# Tuning a minibinder against a thiol:disulfide interchange protein

The target was a thiol:disulfide interchange protein from Thioalkalivibrio, or possibly one domain of it.

Target sequence: MKRREFMGALGGAGLLLATGTSLAAEYREGQHYRAIQPPLDTGLEDGKIQVVEIFWYGCPHCYEFEPKVQAWKPGLADDVQFEYLPAPMNDVWALHARVYYTAEKLGVLDEVHQAFYDAIHDQGRQLRSESAILRFINQRGLDADEFRETMRSDAIRQRIVEATEAVQDYGVGGVPTLVVNGEAIVSASMAGGHDEMLEVADYLIERARG

The starting design, a 76-residue minibinder: MKFKKIDFKGLDDDETFEKLKEYTKGMTFEEAKEYFDEFVKKGLGGTYELFSAIYMNLPDEERYKFWDENFEKIKQ

Co-folded model of the target and the binder:
């Protein structure tokens, strides 16, 4: 990276005939991503870079994006913290966000996250009521009573309030969306596709390092 | 073309979905779109189940187009 980036960094000749040098230098605010103004505090330690994916289990674009995210995440350096943010944009989205946070709290996200996506998009399951969701949980061999109690808890309700406020603060109206370091918003339409979202995110991560 | 009303009495959401998936099987994009628009206009229960059913019946290229064009009608 460093040696290959030299050309994008040269303002000059090298001043920079490195026109495609950094494909990263081709990404522009208002074109490939949108700045968050003013930037939001991530709450992370200095030197840590937050990447948030705002998603909804019911969105086919999020479903299509998920395997790409899973392939991309292991390549992130230790200074990057990736987080999911289930967007509670209406009652059904909030119900699905409660599923996410409940599975996370109970330590069963690996059992639930992909399976819930698959149930909706591969199997056509509606999963739009608590009873339908608890049936799904039970079918996964998980404790549906514990899941129900946790999903109804004040702790999970508070997570939904926080998620609602975060989505509002980011100014995000669609999914999937990546938010990089509280500074920039990346959507597929701006980036030019799902693979391009991740390329723009990589650019923004590097820029956030300085 | 007369709109056919499908009876969902006593069905849960998944049963409604399966019934609508069977009914819409083999529809072209244009037929499915026309049926969906009329279904929504009539204010029938089961709109999301119909949306899902049509989505699952369409070829990949067409299902995303159907989603993008029609999802706003079911957000309510």
């Amino acid at each position: 990276m460093k040696r290959r980036e030299f050309m994008g960094a040269l303002g000059g000749a090298g001043l920079l005939l490195a026109t495609g040098t950094s494909l990263a230098a081709e990404y522009r605010e208002g074109q490939h991503y949108r700045a968050i103004q003013p930037p939001l505090d991530t709450g992370l330690e200095d030197g840590k870079i937050q990447v948030v994916e705002i998603f909804w289990y019911g969105c086919p674009h999020c479903y299509e994006f998920e395997p790409k995210v899973q392939a991309w995440k292991p390549g992130l350096a230790d200074d990057v913290q990736f987080e999911y943010l289930p967007a509670p944009m209406n009652d059904v989205w909030a119900l699905h966000a409660r599923v996410y946070y409940t599975a996370e709290k109970l330590g069963v996200l690996d059992e639930v996250h992909q399976a819930f996506y698959d149930a909706i998009h591969d199997q056509g399951r509606q999963l739009r009521s608590e009873s339908a969701i608890l049936r799904f949980i039970n079918q996964r061999g998980l404790d549906a009573d514990e899941f129900r109690e946790t999903m109804r808890s004040d702790a999970i309700r508070q997570r939904i309030v926080e998620a609602t406020e975060a989505v509002q603060d980011y100014g995000v109206g669609g999914v999937p969306t990546l938010v990089v370091n509280g500074e920039a918003i990346v959507s597929a339409s701006m980036a030019g596709g799902h693979d391009e979202m991740l390329e723009v995110a990589d650019y923004l991560i590097e820029r956030a390092r300085g | 073309m007369k709109f056919k009303k499908i009876d969902f009495k006593g069905l849960d959401d998944d049963e409604t979905f399966e019934k609508l998936k069977e009914y819409t099987k083999g529809m072209t994009f244009e037929e499915a779109k026309e049926y969906f628009d009329e279904f929504v206009k009539k204010g029938l229960g089961g709109t999301y189940e119909l949306f899902s059913a049509i989505y699952m019946n369409l070829p990949d290229e067409e299902r995303y187009k159907f989603w993008d064009e029609n999802f706003e009608k079911i957000k309510q």

One side of the target's site comprised Trp56, Trp93 and the stretch from Cys59 to Glu64, and mainly faced binder helix 4. The other side ran from a helix end at Ile120 into a loop bearing Gly124, Gln126 and Arg128, and faced binder helices 1 and 3. All structures and binding outcomes described here were computed rather than measured.

## Helices 3 and 4 across the site

W67Y: predicted binding held about steady versus the running best, at this point the starting design. In binder helix 4, Trp67 had rested against the target's Trp56, Cys59, Pro60 and His61. The smaller tyrosine no longer reached Trp56 but kept the rest, suggesting that a single aromatic ring could serve here. The substitution was not carried forward.

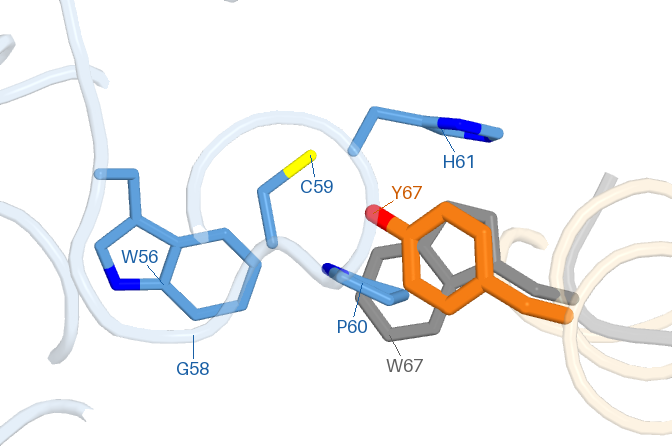
W67Y, with the old side chain in gray, the new one in orange, and target residues including Trp56, Cys59, Pro60 and His61 in blue. These views use one predicted model apiece and draw its polar contacts as dashes; the text counts only contacts that most of the models share.

The binder with Y48K+D68G was predicted to underperform the running best by a wide margin. Its Tyr48, in helix 3, had leaned on target Arg128, while Asp68 in helix 4 had hydrogen-bonded to target His61. The mutant could not be placed reliably. Lysine may be repelled by arginine, and glycine both removes a hydrogen-bonding side chain and loosens helices, so either could have been responsible.

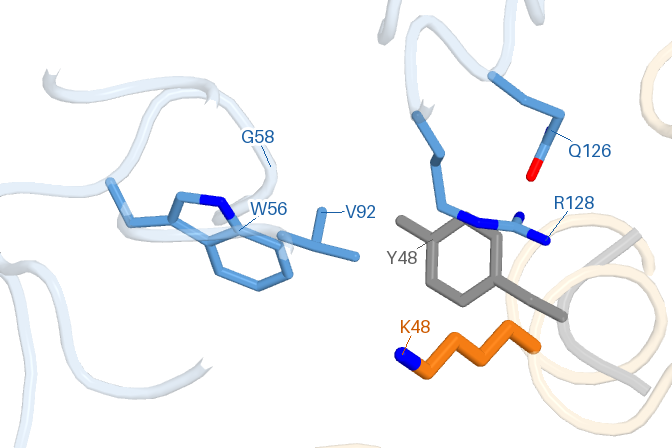
Y48K beside target Trp56, Gln126 and Arg128.

Relative to the running best, E49P+D68L greatly weakened the predicted association with the target. Binder Glu49 had touched target Gln126, and no dependable binding mode emerged for the mutant. Proline could have distorted helix 3, while leucine cannot reproduce the hydrogen bond from binder Asp68 to target His61. Their effects could not be separated.

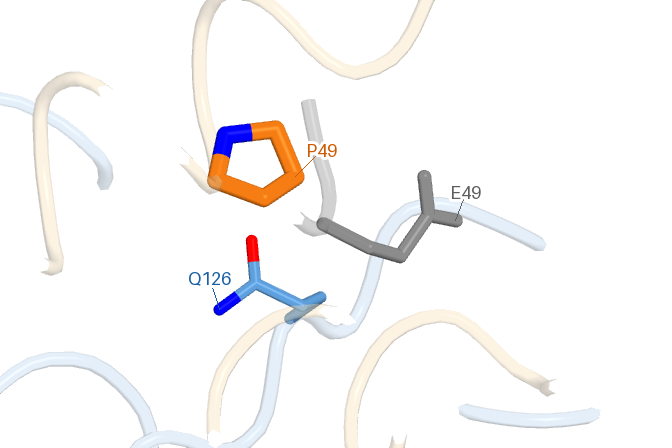
E49P beside target Gln126.

M56W: predicted binding deteriorated versus the running best. Met56, in binder helix 3, had lain against target His121 and Gly124, where a helix gives way to a loop. With tryptophan, the binder's placement became uncertain. A flexible methionine may fit this turn more easily than a broad, rigid ring system.

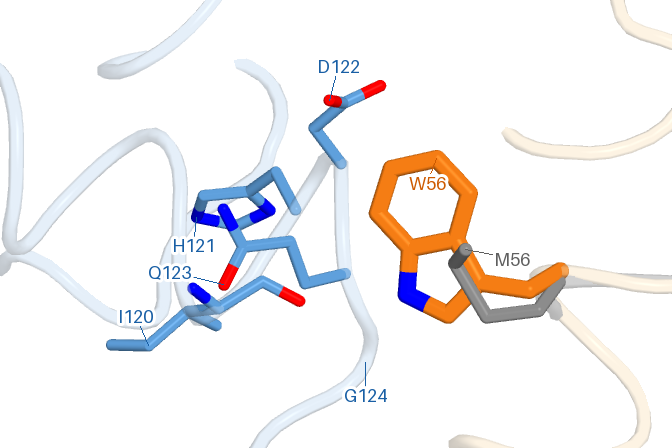
M56W laid onto the earlier design's pose, with target Ile120 through Gly124.

## Around the start of helix 3

The binder with G45E was predicted to outbind the running best, and took its place. Position 45 lay in a binder loop, where neither glycine nor glutamate made lasting contact with the target. Elsewhere, however, binder Asp13 and Glu49 gained salt bridges to target Arg128. The benefit therefore seemed indirect, perhaps from a less flexible loop or from added negative charge favoring the arginine's approach.

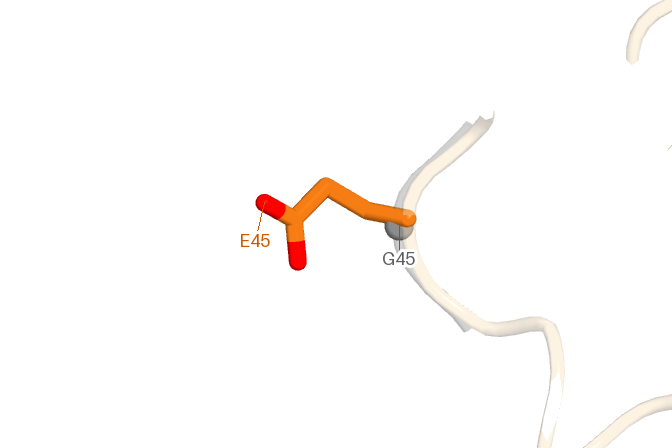
G45E, with no target residue near enough to be drawn.

Relative to the running best, now carrying G45E, Y48F weakened the modelled association. The phenylalanine still lay against target Arg128, but that arginine's salt bridges to binder Asp13 and Glu49 disappeared. Since only a hydroxyl had been removed, that group may have helped organize the polar surroundings of the arginine.

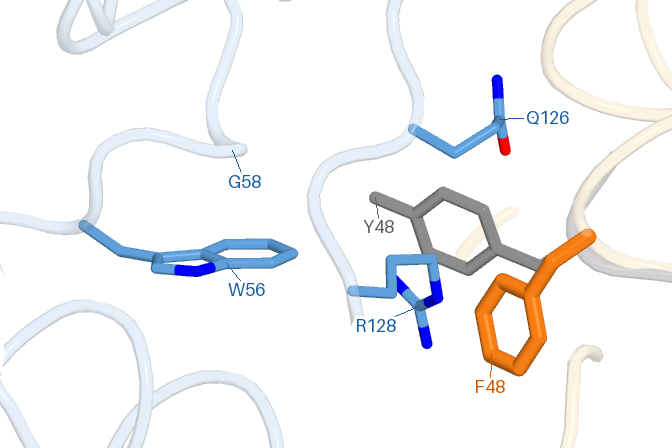
Y48F among target Trp56, Gly58, Gln126 and Arg128.

## The target's tryptophans and the backbone at Ile120

R63K+F71Y: predicted binding improved over the running best, and both helix 4 substitutions were kept. Binder position 63 had no persistent target contact with either side chain. Tyr71 preserved the phenylalanine's packing against target Trp56 and added a hydrogen bond to target Trp93, whose ring NH is a natural partner for a hydroxyl. That bond was a plausible source of the gain, although neither substitution was tested alone.

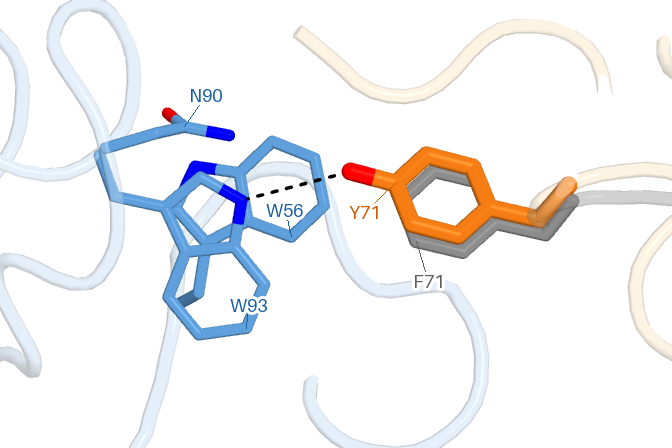
F71Y with target Trp56, Asn90 and Trp93.

The binder with S52Q+W67Y outbound the running best in the predictions, and replaced it. In helix 3, Ser52 had only grazed target Gln126, whereas the longer glutamine hydrogen-bonded to it and to the backbone of target Ile120. Binder Tyr67 stayed on target Cys59 and Pro60 and exchanged contact with Trp56 for His61. Binder Tyr64 also gained a hydrogen bond to target Glu64, while binder Met56 lost touch with target His121. W67Y alone had been neutral, which pointed toward the glutamine's reach, though that comparison came from an earlier design.

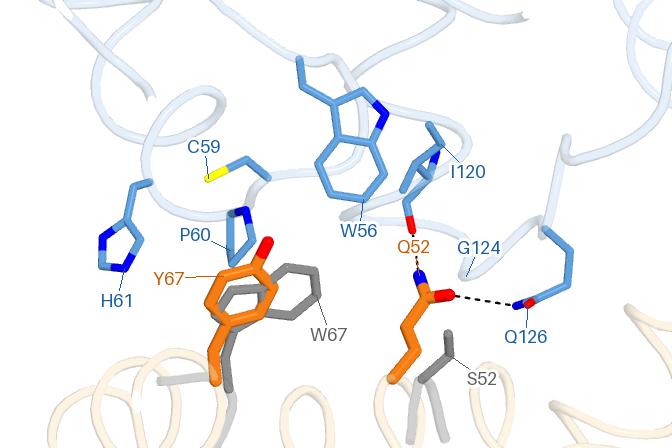
S52Q+W67Y with target Cys59, Pro60, His61, Ile120 and Gln126.

## Facing target Gly124 and Glu64

Relative to this new running best, M56W sharply weakened the predicted association. Binder Met56 had retained only its contact with target Gly124, yet replacing it again left no trustworthy pose. Light contact, it seemed, did not imply room for a larger residue.

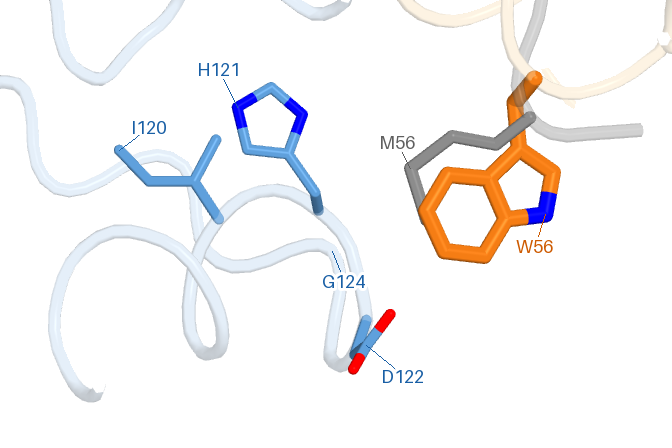
M56W near target Ile120, His121, Asp122 and Gly124.

Q52N+D60K: computed binding deteriorated severely versus the running best. Asparagine, one methylene shorter than glutamine, kept the hydrogen bond to target Gln126 but lost the one to the Ile120 backbone. In binder helix 4, Asp60 had made no regular target contact, and lysine merely brushed target Glu64. Binder Met56 picked up contacts with target His121 and Asp122. The shorter reach may have mattered, but the charge reversal could also have accounted for the decline.

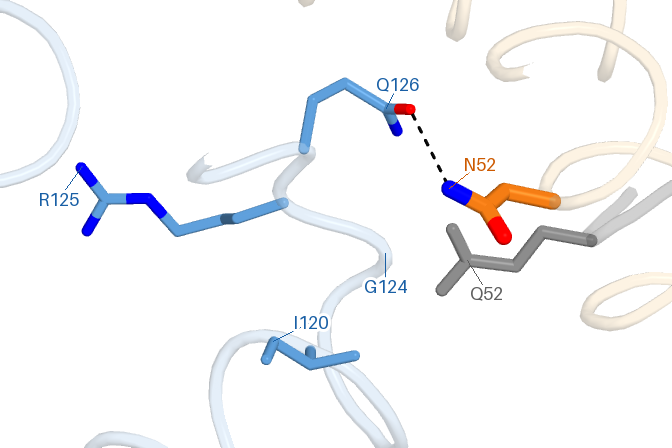
Q52N with target Ile120, Gly124, Arg125 and Gln126.

The binder with Y64S was predicted to fall far short of the running best. From helix 4, Tyr64 had covered target Pro60, His61 and Glu64 and hydrogen-bonded to the glutamate. Serine made only glancing contact with His61 and Glu64. Both side chains carry a hydroxyl, so the ring was probably needed to supply packing surface and hold that group within reach.

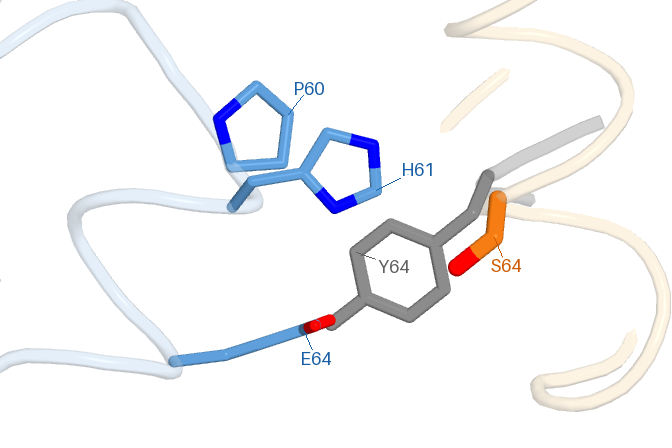
Y64S opposite target Pro60, His61 and Glu64.

Relative to the running best, T28S+M56W greatly weakened the computed association. Thr28 sat in a binder loop without sustained target contact, while Met56 had rested on target Gly124. The mutant's pose was too uncertain to interpret. Tryptophan alone had already caused a large decline, and the serine evidently did not rescue it.

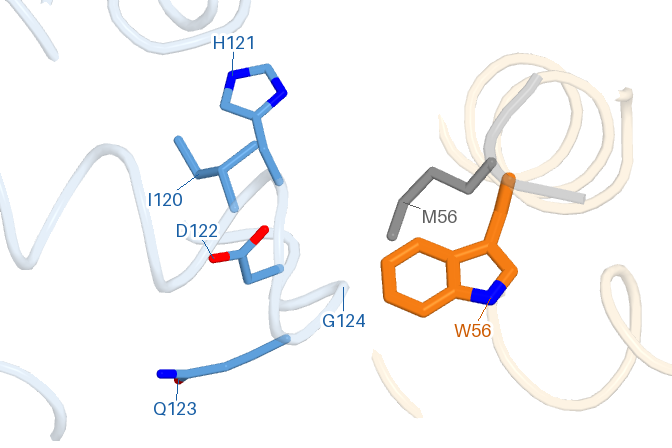
M56W alongside the target segment from Ile120 to Gly124.

D60K: predicted binding deteriorated steeply versus the running best. The lysine again only skimmed target Glu64, and binder Met56 gained contacts with target Asp122 and Gln123. Lysine near glutamate might look attractive, but no salt bridge formed, and the contacts did not explain the loss. Since D60K was so costly alone, the earlier Q52N+D60K result could not be pinned on asparagine.

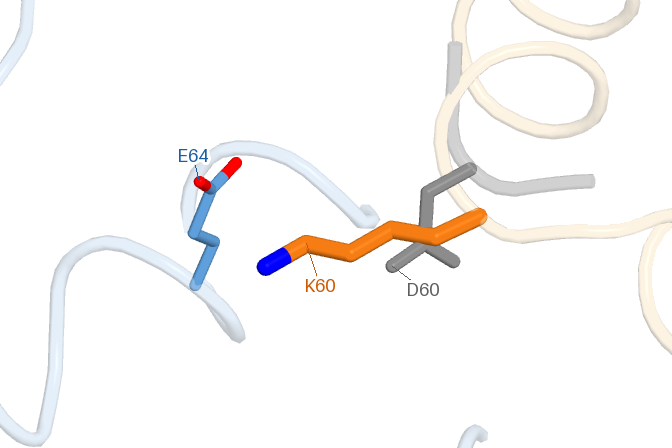
D60K near target Glu64.

The binder with M56R+Y64F was expected to underperform the running best substantially. No reliable arrangement of the complex was found. Arginine put a charge where binder Met56 had offered target Gly124 a nonpolar surface, and phenylalanine lacked the hydroxyl that suited binder Tyr64 to bonding with target Glu64. Either change, or both, could have done the damage.

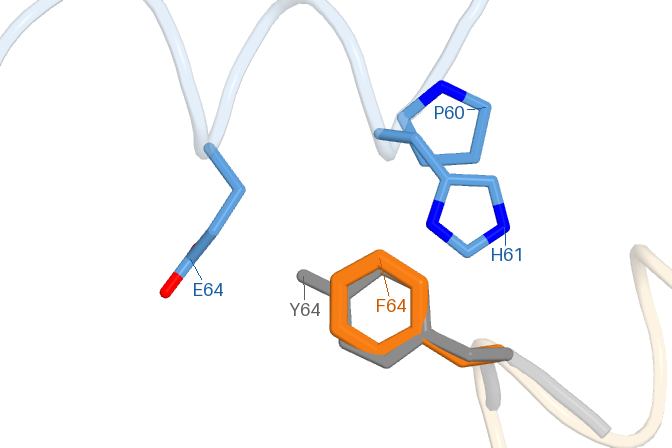
Y64F facing target Pro60, His61 and Glu64.

Relative to the running best, M56W+D60K left the predicted association much weaker, as each substitution had separately. The binder's tryptophan spread beyond target Gly124 onto Asp122 and Gln123, and its Lys60 scarcely met target Glu64. Meanwhile, binder Gln52 lost its hydrogen bond to the backbone of target Ile120. Broader contact may thus have come at the expense of a well-placed polar interaction.

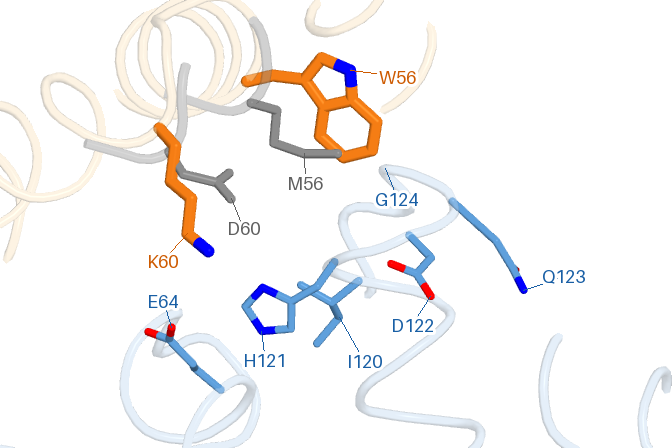
M56W+D60K with target Glu64 and Ile120 through Gly124.

## The surface around target Pro60

Q52N+Y64S: modelled binding deteriorated heavily versus the running best. The mutant had no convincing pose. Binder Gln52 had bonded to target Ile120 and Gln126, and binder Tyr64 had covered target Pro60, His61 and Glu64, so shortening both plausibly loosened the two sides of the interface at once.

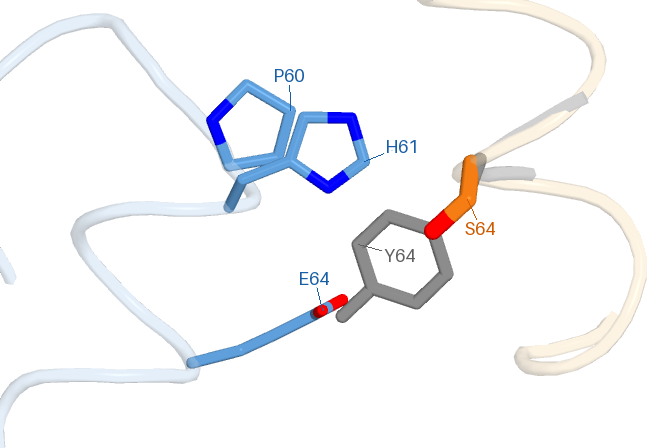
Y64S next to target Pro60, His61 and Glu64.

The binder with E49V+Y67L trailed far behind the running best in predicted binding. Valine kept Glu49's contact with target Gln126 but, being uncharged, lost the salt bridge to target Arg128. Leucine retained the tyrosine's contacts with target Pro60 and His61, but not Cys59. The whole binder shifted, bringing its Tyr48 against target Trp56 and Gly58, with a hydrogen bond to the glycine's backbone. Its Tyr64 left target Pro60, and its Tyr71 parted from target Trp56 and Trp93. The new contacts apparently did not repay these losses, which could not be assigned to either substitution alone.

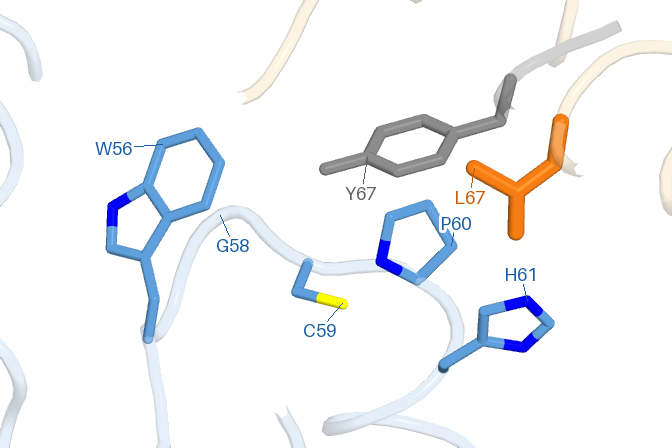
Y67L with target Trp56, Gly58, Cys59, Pro60 and His61.

Relative to the running best, Y67I greatly weakened the predicted association. Like leucine, isoleucine touched target Pro60 and His61 but missed Cys59. Binder Tyr48 again engaged target Trp56 and the Gly58 backbone, and binder Phe51 met target Pro60. However, binder Tyr64 lost its packing against target Pro60 and His61 and its hydrogen bond to Glu64. A flat aromatic ring at binder position 67 may help seat the nearby tyrosine in a way that branched side chains cannot.

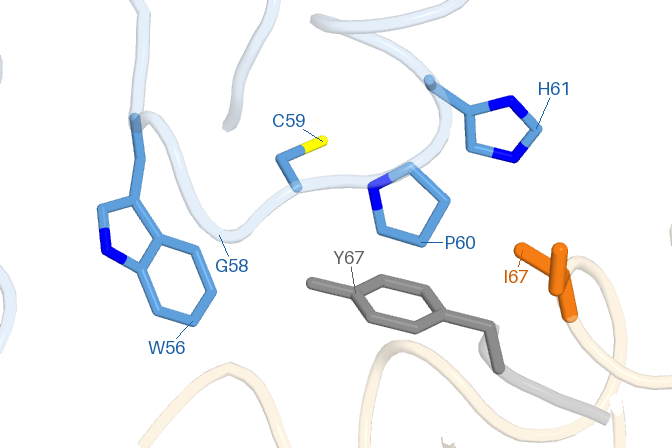
Y67I with target Trp56 and Gly58 through His61.

## What the target wants from a binder

The best design overall carried G45E+S52Q+R63K+W67Y+F71Y and was predicted to bind far better than the starting design, with a confidently modelled interface.

Final sequence: MKFKKIDFKGLDDDETFEKLKEYTKGMTFEEAKEYFDEFVKKGLEGTYELFQAIYMNLPDEEKYKFYDENYEKIKQ

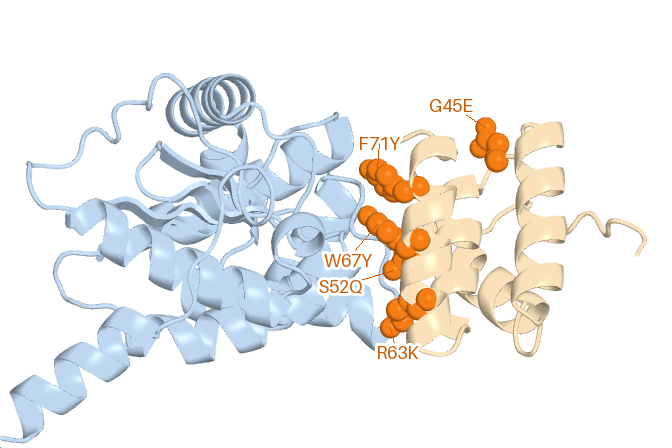
The whole final complex, with the target in pale blue, the binder in pale orange and the side chains that differ from the start as orange spheres.

The predictions favored an aromatic face on binder helix 4. Tyr64 covered target Pro60 and His61 while bonding to Glu64, tyrosine or tryptophan at binder position 67 reached target Cys59, and Tyr71 met target Trp56 and Trp93. Beside them, binder Asp68 hydrogen-bonded to target His61, though it was never changed alone.

On helix 3, they favored tyrosine at 48 and glutamate at 49 against target Arg128, a glutamine at 52 long enough to link target Ile120 and Gln126, and a flexible methionine at 56 against target Gly124. The helix 1 contacts from Asp13, Asp14 and Phe17 to target Gln126 persisted but went untested. Binder Glu45 and Asp60 were preferred over glycine and lysine, respectively, despite making no steady contact.

The predictions argued against tryptophan at binder position 56, lysine at 60, serine at 64, branched aliphatic side chains at 67 and removal of the hydroxyl at 48. Proline or glycine within the contacting helices also fared poorly, although only in paired substitutions.